Researcher: Which surface of the target does this minibinder cover?

Modeller: A largely helical patch, bordered by strands and loops, on putative actin-depolymerizing factor 4 from Oxymonadida. All structures and binding effects discussed here are computed predictions, and none is an experimental measurement.

Researcher: The target sequence is: MNIGIAPTDEAVAKFTELKFQHKHSFIVFKIINDKEIVVDHEGDKTKTFADLKSSLPPNEPRYLIINHDYVIEGATRTKIFLILYSPTTTKVRQRMLYASAKNTVKSAFDGIQNELDVDESFREEDLTEKATRI

The 74-residue binder, where every substitution is made, starts as: SEEDEFLRRLLDAARRHGNPRLARAVQRFLNENRRLARRGRAFPERSLLALLAMLHENPAIFGDALRRFDASQQ

Co-folded model of the target and the binder:
């Protein structure tokens, strides 16, 4: 579904930096004016999953791009996740807005490998579990 | 509530556009959301996804509801 919401050039460029230049461990995006997906904030490679979680608003949704590192059978793996973060207090309008634009985000950000829809209780293990599921 | 108001705008938009099937789906969702809210339960995500599938076929209705809701909040 596309209701005219699209990422800005800056948002796409920031994703590209994460994908090819490995500059960021995560990028947080939001919708403004019901029209644009913009960079809300990002974390460089020194930021942890805990840093990401503490940076999220408690009652507003976000899209998260996470460059997720994990270990399986002694090998380190990395996957790029798209996460729709919708805390349980998110209003219906905002839930519908973000759900409706998710496919546009997926199309604009080439190279997303896994997806999760989460609320404020999500854990880093949830990403690893998704990344290793056959 | 603000949630109820948005859902009513969506219901009205479905009716204005002559889509009674979508109107009934929105009404059911509104009723379920109210019931769950009274019990302190989280928004019914699975029901929302089903409703979004129907809205996917009707982007004009969703846009109409958004515009009218935003105007009503000024």
């Amino acid at each position: 579904m596309n209701i005219g919401i699209a990422p800005t050039d800056e948002a796409v460029a920031k994703f590209t930096e994460l994908k090819f230049q490995h500059k960021h461990s995560f990028i947080v995006f939001k919708i403004i004016n019901d029209k644009e997906i913009v960079v809300d904030h990002e974390g460089d490679k020194t930021k942890t999953f805990a840093d990401l979680k503490s940076s999220l608003p408690p009652n507003e949704p976000r899209y998260l791009i996470i460059n997720h590192d994990y270990v399986i059978e002694g090998a380190t793996r990395t996957k790029i996740f798209l996460i729709l973060y919708s805390p349980t207090t998110t209003k219906v309008r905002q839930r519908m807005l973000y759900a409706s634009a998710k496919n546009t985000v997926k199309s604009a950000f080439d190279g997303i490998q896994n997806e999760l829809d989460v609320d404020e209780s999500f854990r880093e293990e949830d990403l690893t579990e998704k990344a290793t599921r056959i | 509530s603000e949630e109820d108001e948005f859902l009513r705008r969506l219901l009205d938009a479905a009716r204005r556009h002559g889509n009674p099937r979508l109107a009934r789906a929105v009404q059911r969702f509104l009723n379920e959301n109210r019931r769950l809210a009274r019990r302190g339960r989280a928004f019914p995500e699975r029901s929302l996804l089903a409703l979004l599938a129907m809205l996917h076929e009707n982007p004009a209705i969703f846009g109409d509801a958004l515009r009218r809701f935003d105007a009503s909040q000024q």

What does E3D do in helix 1?

Modeller: It outperforms the start in silico by a wide margin and becomes the baseline. The starting binder cannot be placed reliably on the target, whereas D3 rests against target K91 and V92 and hydrogen-bonds to the V92 backbone. The shorter acid may have the right reach for that bond.

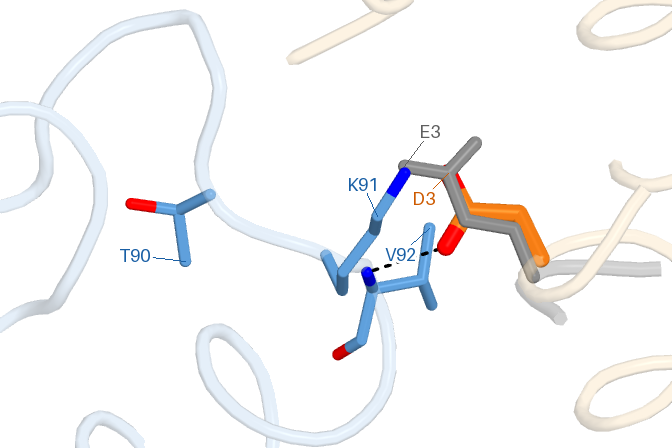
E3D beside target T90, K91 and V92, with the old side chain gray, the new one orange and target residues blue. Throughout, dashed lines are the polar contacts of just the one model drawn; a bond that most other predictions lack is treated as absent in the text.

Researcher: With D3 in place, what about F69Q in helix 4?

Modeller: That design underperforms in silico. Binder F69 lies against target R93, which glutamine only grazes. An aromatic face probably supports the arginine better here, and a new contact between binder L66 and target L97 does not compensate.

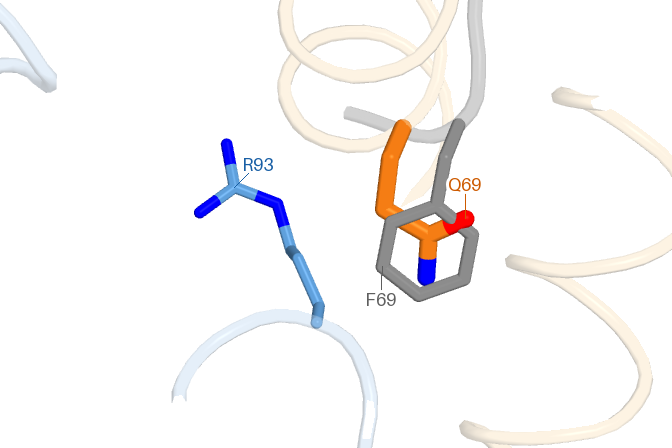
F69Q shown with target R93.

Researcher: And L55I in helix 3?

Modeller: It underperforms the baseline in silico. Leucine touches target M1 and M96, while isoleucine keeps only M96. Both are hydrophobic, so branching nearer the backbone may be what costs the M1 contact.

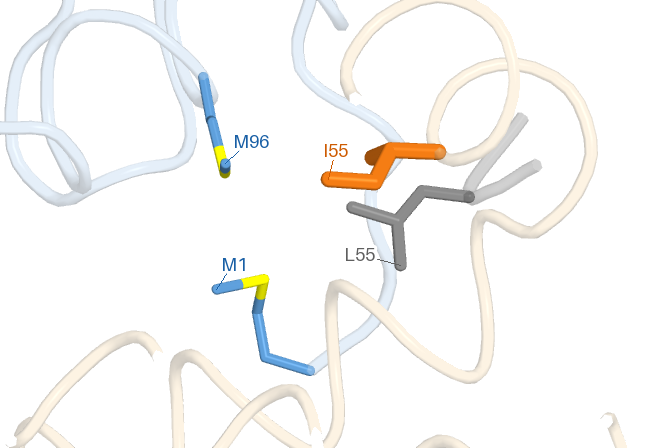
L55I with target M1 and M96.

Researcher: How does E2D fare in helix 1?

Modeller: In silico, it underperforms. Binder E2 leans on target K91, but aspartate finds no lasting partner, perhaps because it is a methylene shorter. Binder F62 also loses target S100.

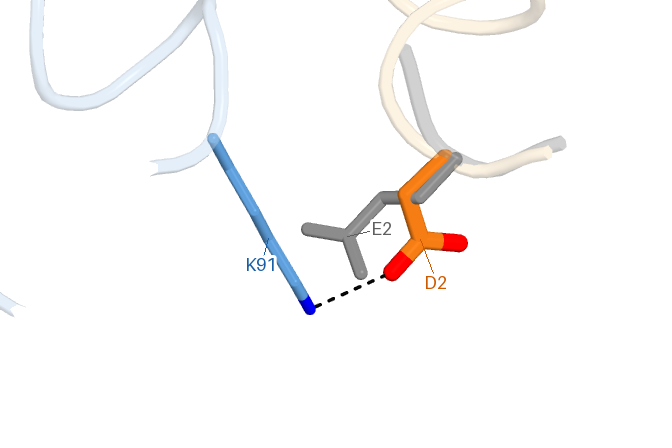
E2D alongside target K91.

Researcher: What happens with H56W in helix 3?

Modeller: The design underperforms in silico. Histidine touches target M1 and hydrogen-bonds to its backbone. Tryptophan still touches M1 and adds target N103, but lacks the bond, suggesting that the polar link is worth more than extra bulk.

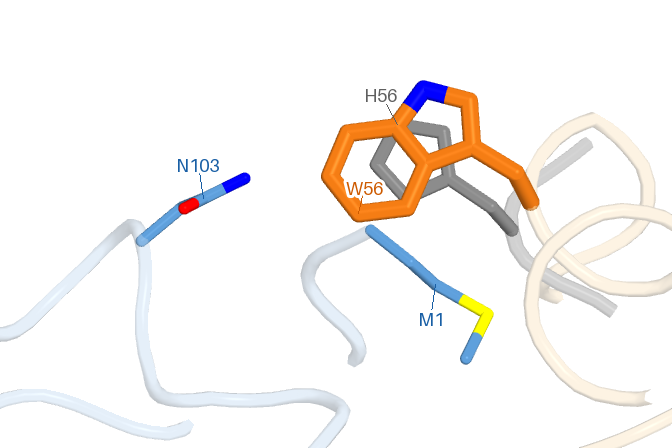
H56W near target M1 and N103.

Researcher: Back in helix 1, what about E2G?

Modeller: This underperforms in silico too, so the baseline still carries only E3D. Glycine has no side chain to lay against target K91. Aspartate and glycine both forfeit that contact, which points to a need for glutamate's length.

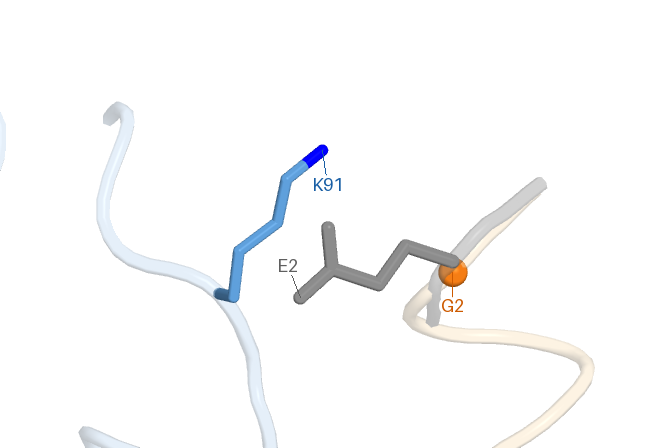
E2G shown with target K91.

Researcher: And L52G in helix 3?

Modeller: It outperforms the baseline in silico and is carried forward. Leucine sits against target M96 and A99; glycine only brushes those and S100. Elsewhere, binder F29 gains target M96, binder A42 gains target T88, and the backbone of binder F43 hydrogen-bonds to target R95. Meanwhile, binder L10 leaves M96, and F43 stops packing against target V92 and R95. Removing bulk may let the binder settle differently, outweighing glycine's usual cost in a helix.

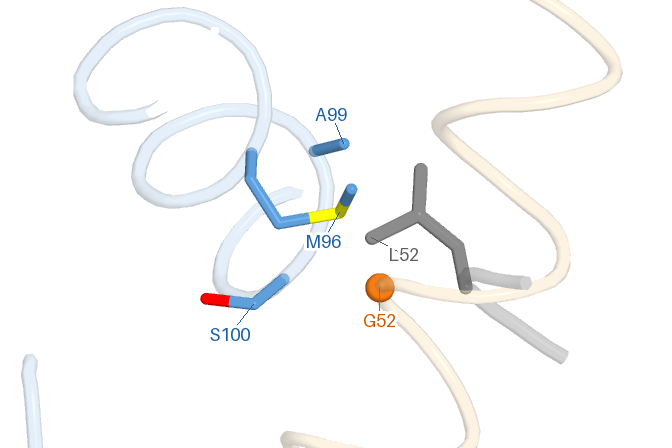
L52G with target M96, A99 and S100.

Researcher: On top of E3D+L52G, what does L48V do in the same helix?

Modeller: It roughly matches the baseline in silico, and L48 stays. Valine keeps leucine's contacts with target R95 and M96. Other shifts may cancel out: binder L7 and H56 gain target V92 and S100, respectively, while binder E45 and L49 lose their packing against target L84 and K102.

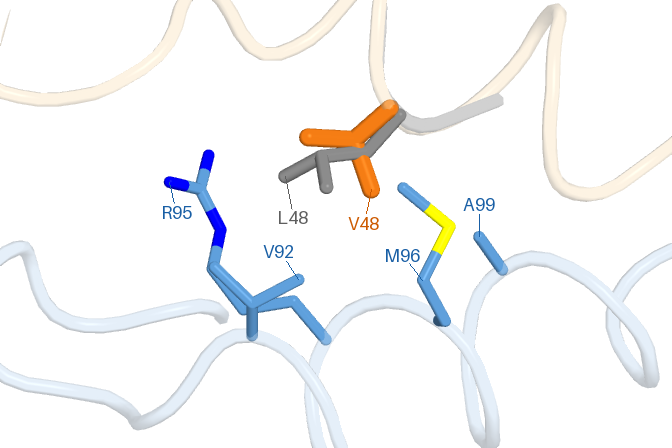
L48V amid target V92, R95, M96 and A99.

Researcher: What about G63V in helix 4?

Modeller: The predicted result is essentially unchanged, so glycine remains. Valine turns a glancing touch on target I3 into proper hydrophobic packing, but that contact apparently adds little.

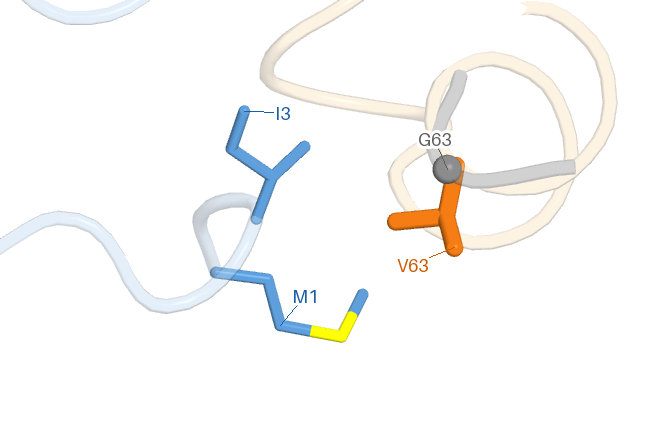
G63V beside target M1 and I3.

Researcher: How does L48Y compare?

Modeller: It comes out about level in silico and is not kept. Tyrosine retains target R95 and M96 and adds V92, which binder L7 also reaches. However, binder A42 loses target T88, and binder L49 loses target D117. Position 48 seems tolerant of size while R95 and M96 stay covered.

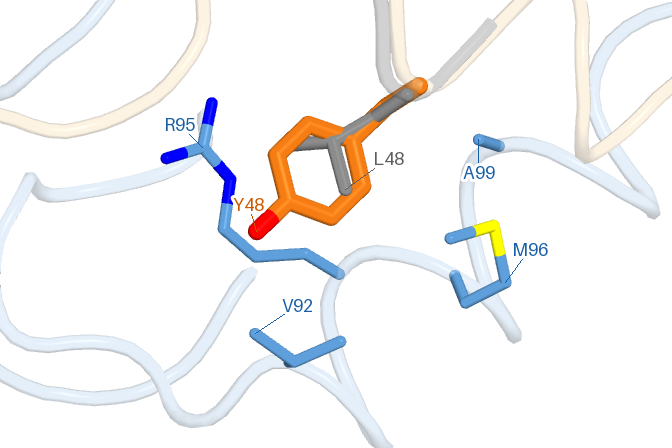
L48Y with target V92, R95, M96 and A99.

Researcher: And L66D in helix 4?

Modeller: That design underperforms severely in silico. Leucine lies along target R93. Aspartate forms a salt bridge with that arginine but also brings its negative charge close to target D34. Repulsion and lost hydrophobic surface probably outweigh the bridge. Binder F6, L49 and F62 also lose target V92, K102 and M96, respectively, although binder L7 picks up V92 and M96, and binder H56 meets target N2.

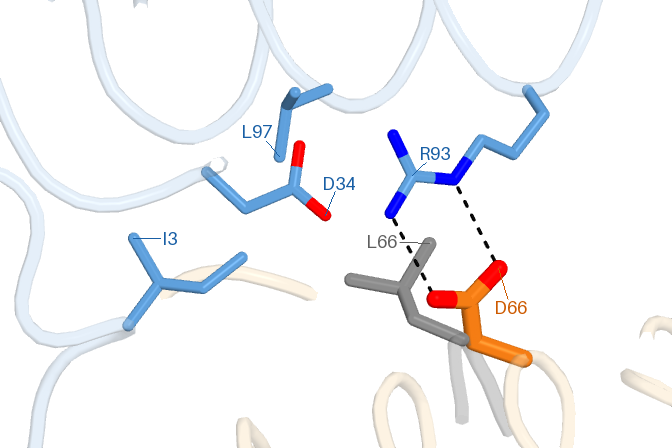
L66D among target I3, D34, R93 and L97.

Researcher: What does P59E do in that helix?

Modeller: It makes no clear difference in silico, and proline is retained. Both residues touch target I3, and glutamate also reaches target N2. As with G63V, extra contact near the target's N-terminus brings no evident reward.

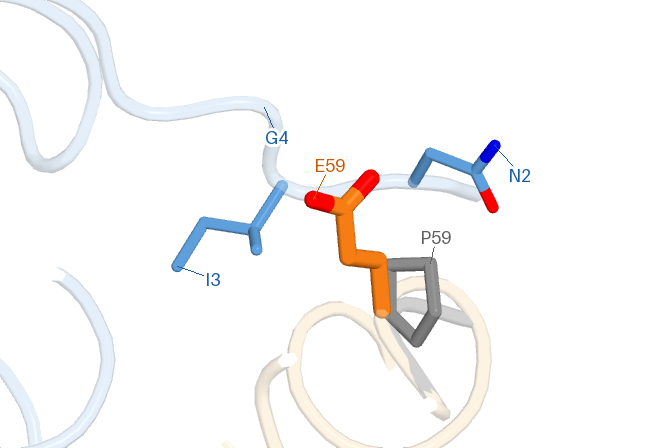
P59E near target N2, I3 and G4.

Researcher: What if D3E restores the original glutamate?

Modeller: The reversal underperforms in silico, so D3 stays. Glutamate still touches target V92 but gives up the backbone hydrogen bond and target K91. Binder F6, F29 and A42 lose contacts too, while binder E2, H56 and D70 gain some. This supports the inference that aspartate's geometry matters, since the charge is the same.

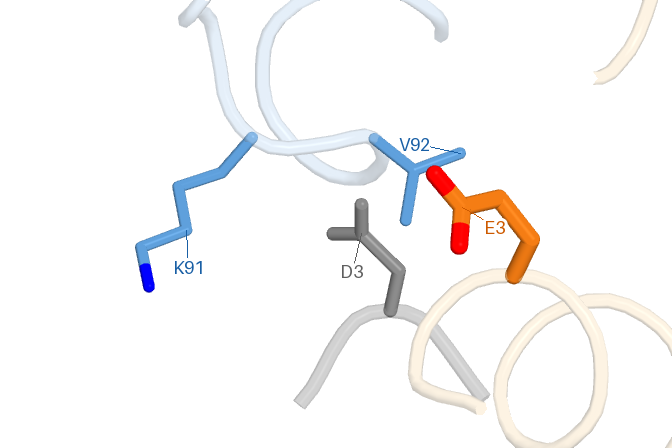
D3E beside target K91 and V92.

Researcher: And A60D in helix 4?

Modeller: It is on a par with the baseline in silico and is not adopted. Alanine skims target M1, and aspartate skims target N2, so this position probably contributes little. Binder F43 regains target V92 without apparent benefit.

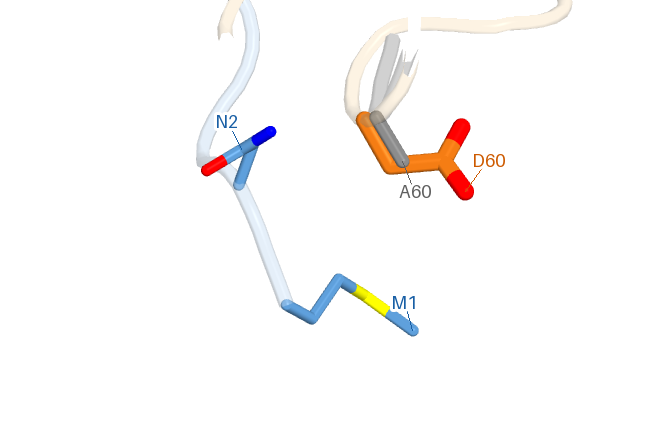
A60D with target M1 and N2.

Researcher: How about F43P, in the loop before helix 3?

Modeller: This design outperforms the baseline in silico and replaces it. Both residues hydrogen-bond to target R95 through their backbone, so the aromatic ring is unnecessary for that link. Binder L49 loses target D117, and the contacts do not explain the gain. Proline might stiffen the loop in a useful shape.

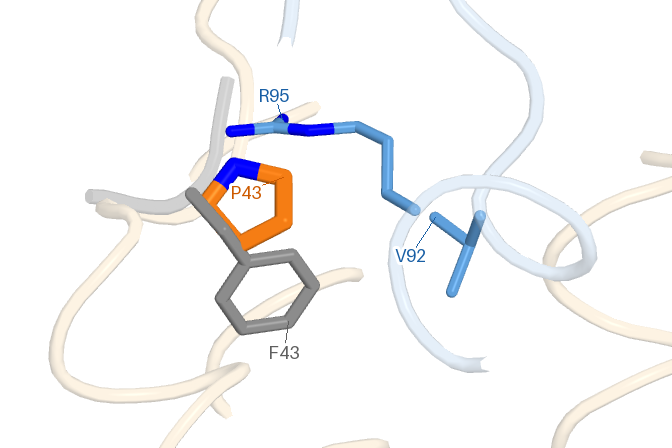
F43P alongside target V92 and R95.

Researcher: What does F69Q do now that L52G and F43P are present?

Modeller: It roughly ties in silico, and F69 is kept. This time glutamine preserves the packing against target R93. The backbone of binder L66 also hydrogen-bonds to R93, and binder F29 gains target V92. Keeping the arginine engaged may explain why the earlier penalty disappears.

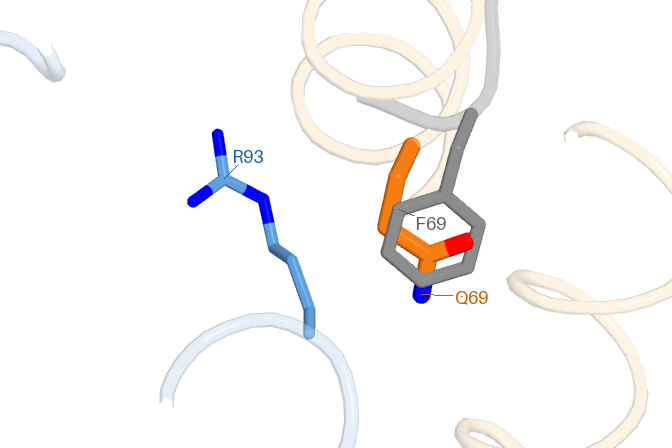
F69Q beside target R93.

Researcher: Which design is best overall?

Modeller: E3D+L52G+F43P, which far outperforms the start in silico and has a confidently predicted interface. Its sequence is: SEDDEFLRRLLDAARRHGNPRLARAVQRFLNENRRLARRGRAPPERSLLALGAMLHENPAIFGDALRRFDASQQ

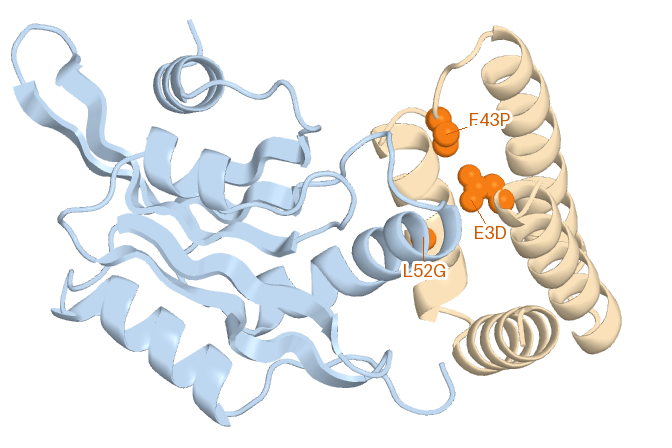
The whole final complex, with the target pale blue, the binder pale orange and side chains that differ from the start as orange spheres.

Researcher: So what does this target want from a binder?

Modeller: The predictions favor hydrophobic side chains around target M96, supplied by binder F6, F29, L48, L51, L55 and F62. Among these, position 48 accepts valine or tyrosine, while position 55 prefers leucine to isoleucine. At nearby binder position 52, glycine is favored over leucine.

Polar contacts surround that core. The binder's long E2 forms a salt bridge with target K91, its short D3 bonds to the target V92 backbone, and its H56 now bonds to the target S100 backbone. Proline is favored at binder position 43, whose backbone holds target R95. Binder E45 also pairs with R95 and bonds to target S86, though no substitution tests it.

Against target R93, the predictions favor leucine at binder position 66 and a side chain at 69 that stays in contact, most dependably phenylalanine. Binder D70 already bridges to R93 near target D34, and another acid at 66 is strongly disfavored. The predictions also argue against shortening binder E2, lengthening D3, or trading the hydrogen bond of H56 for bulk.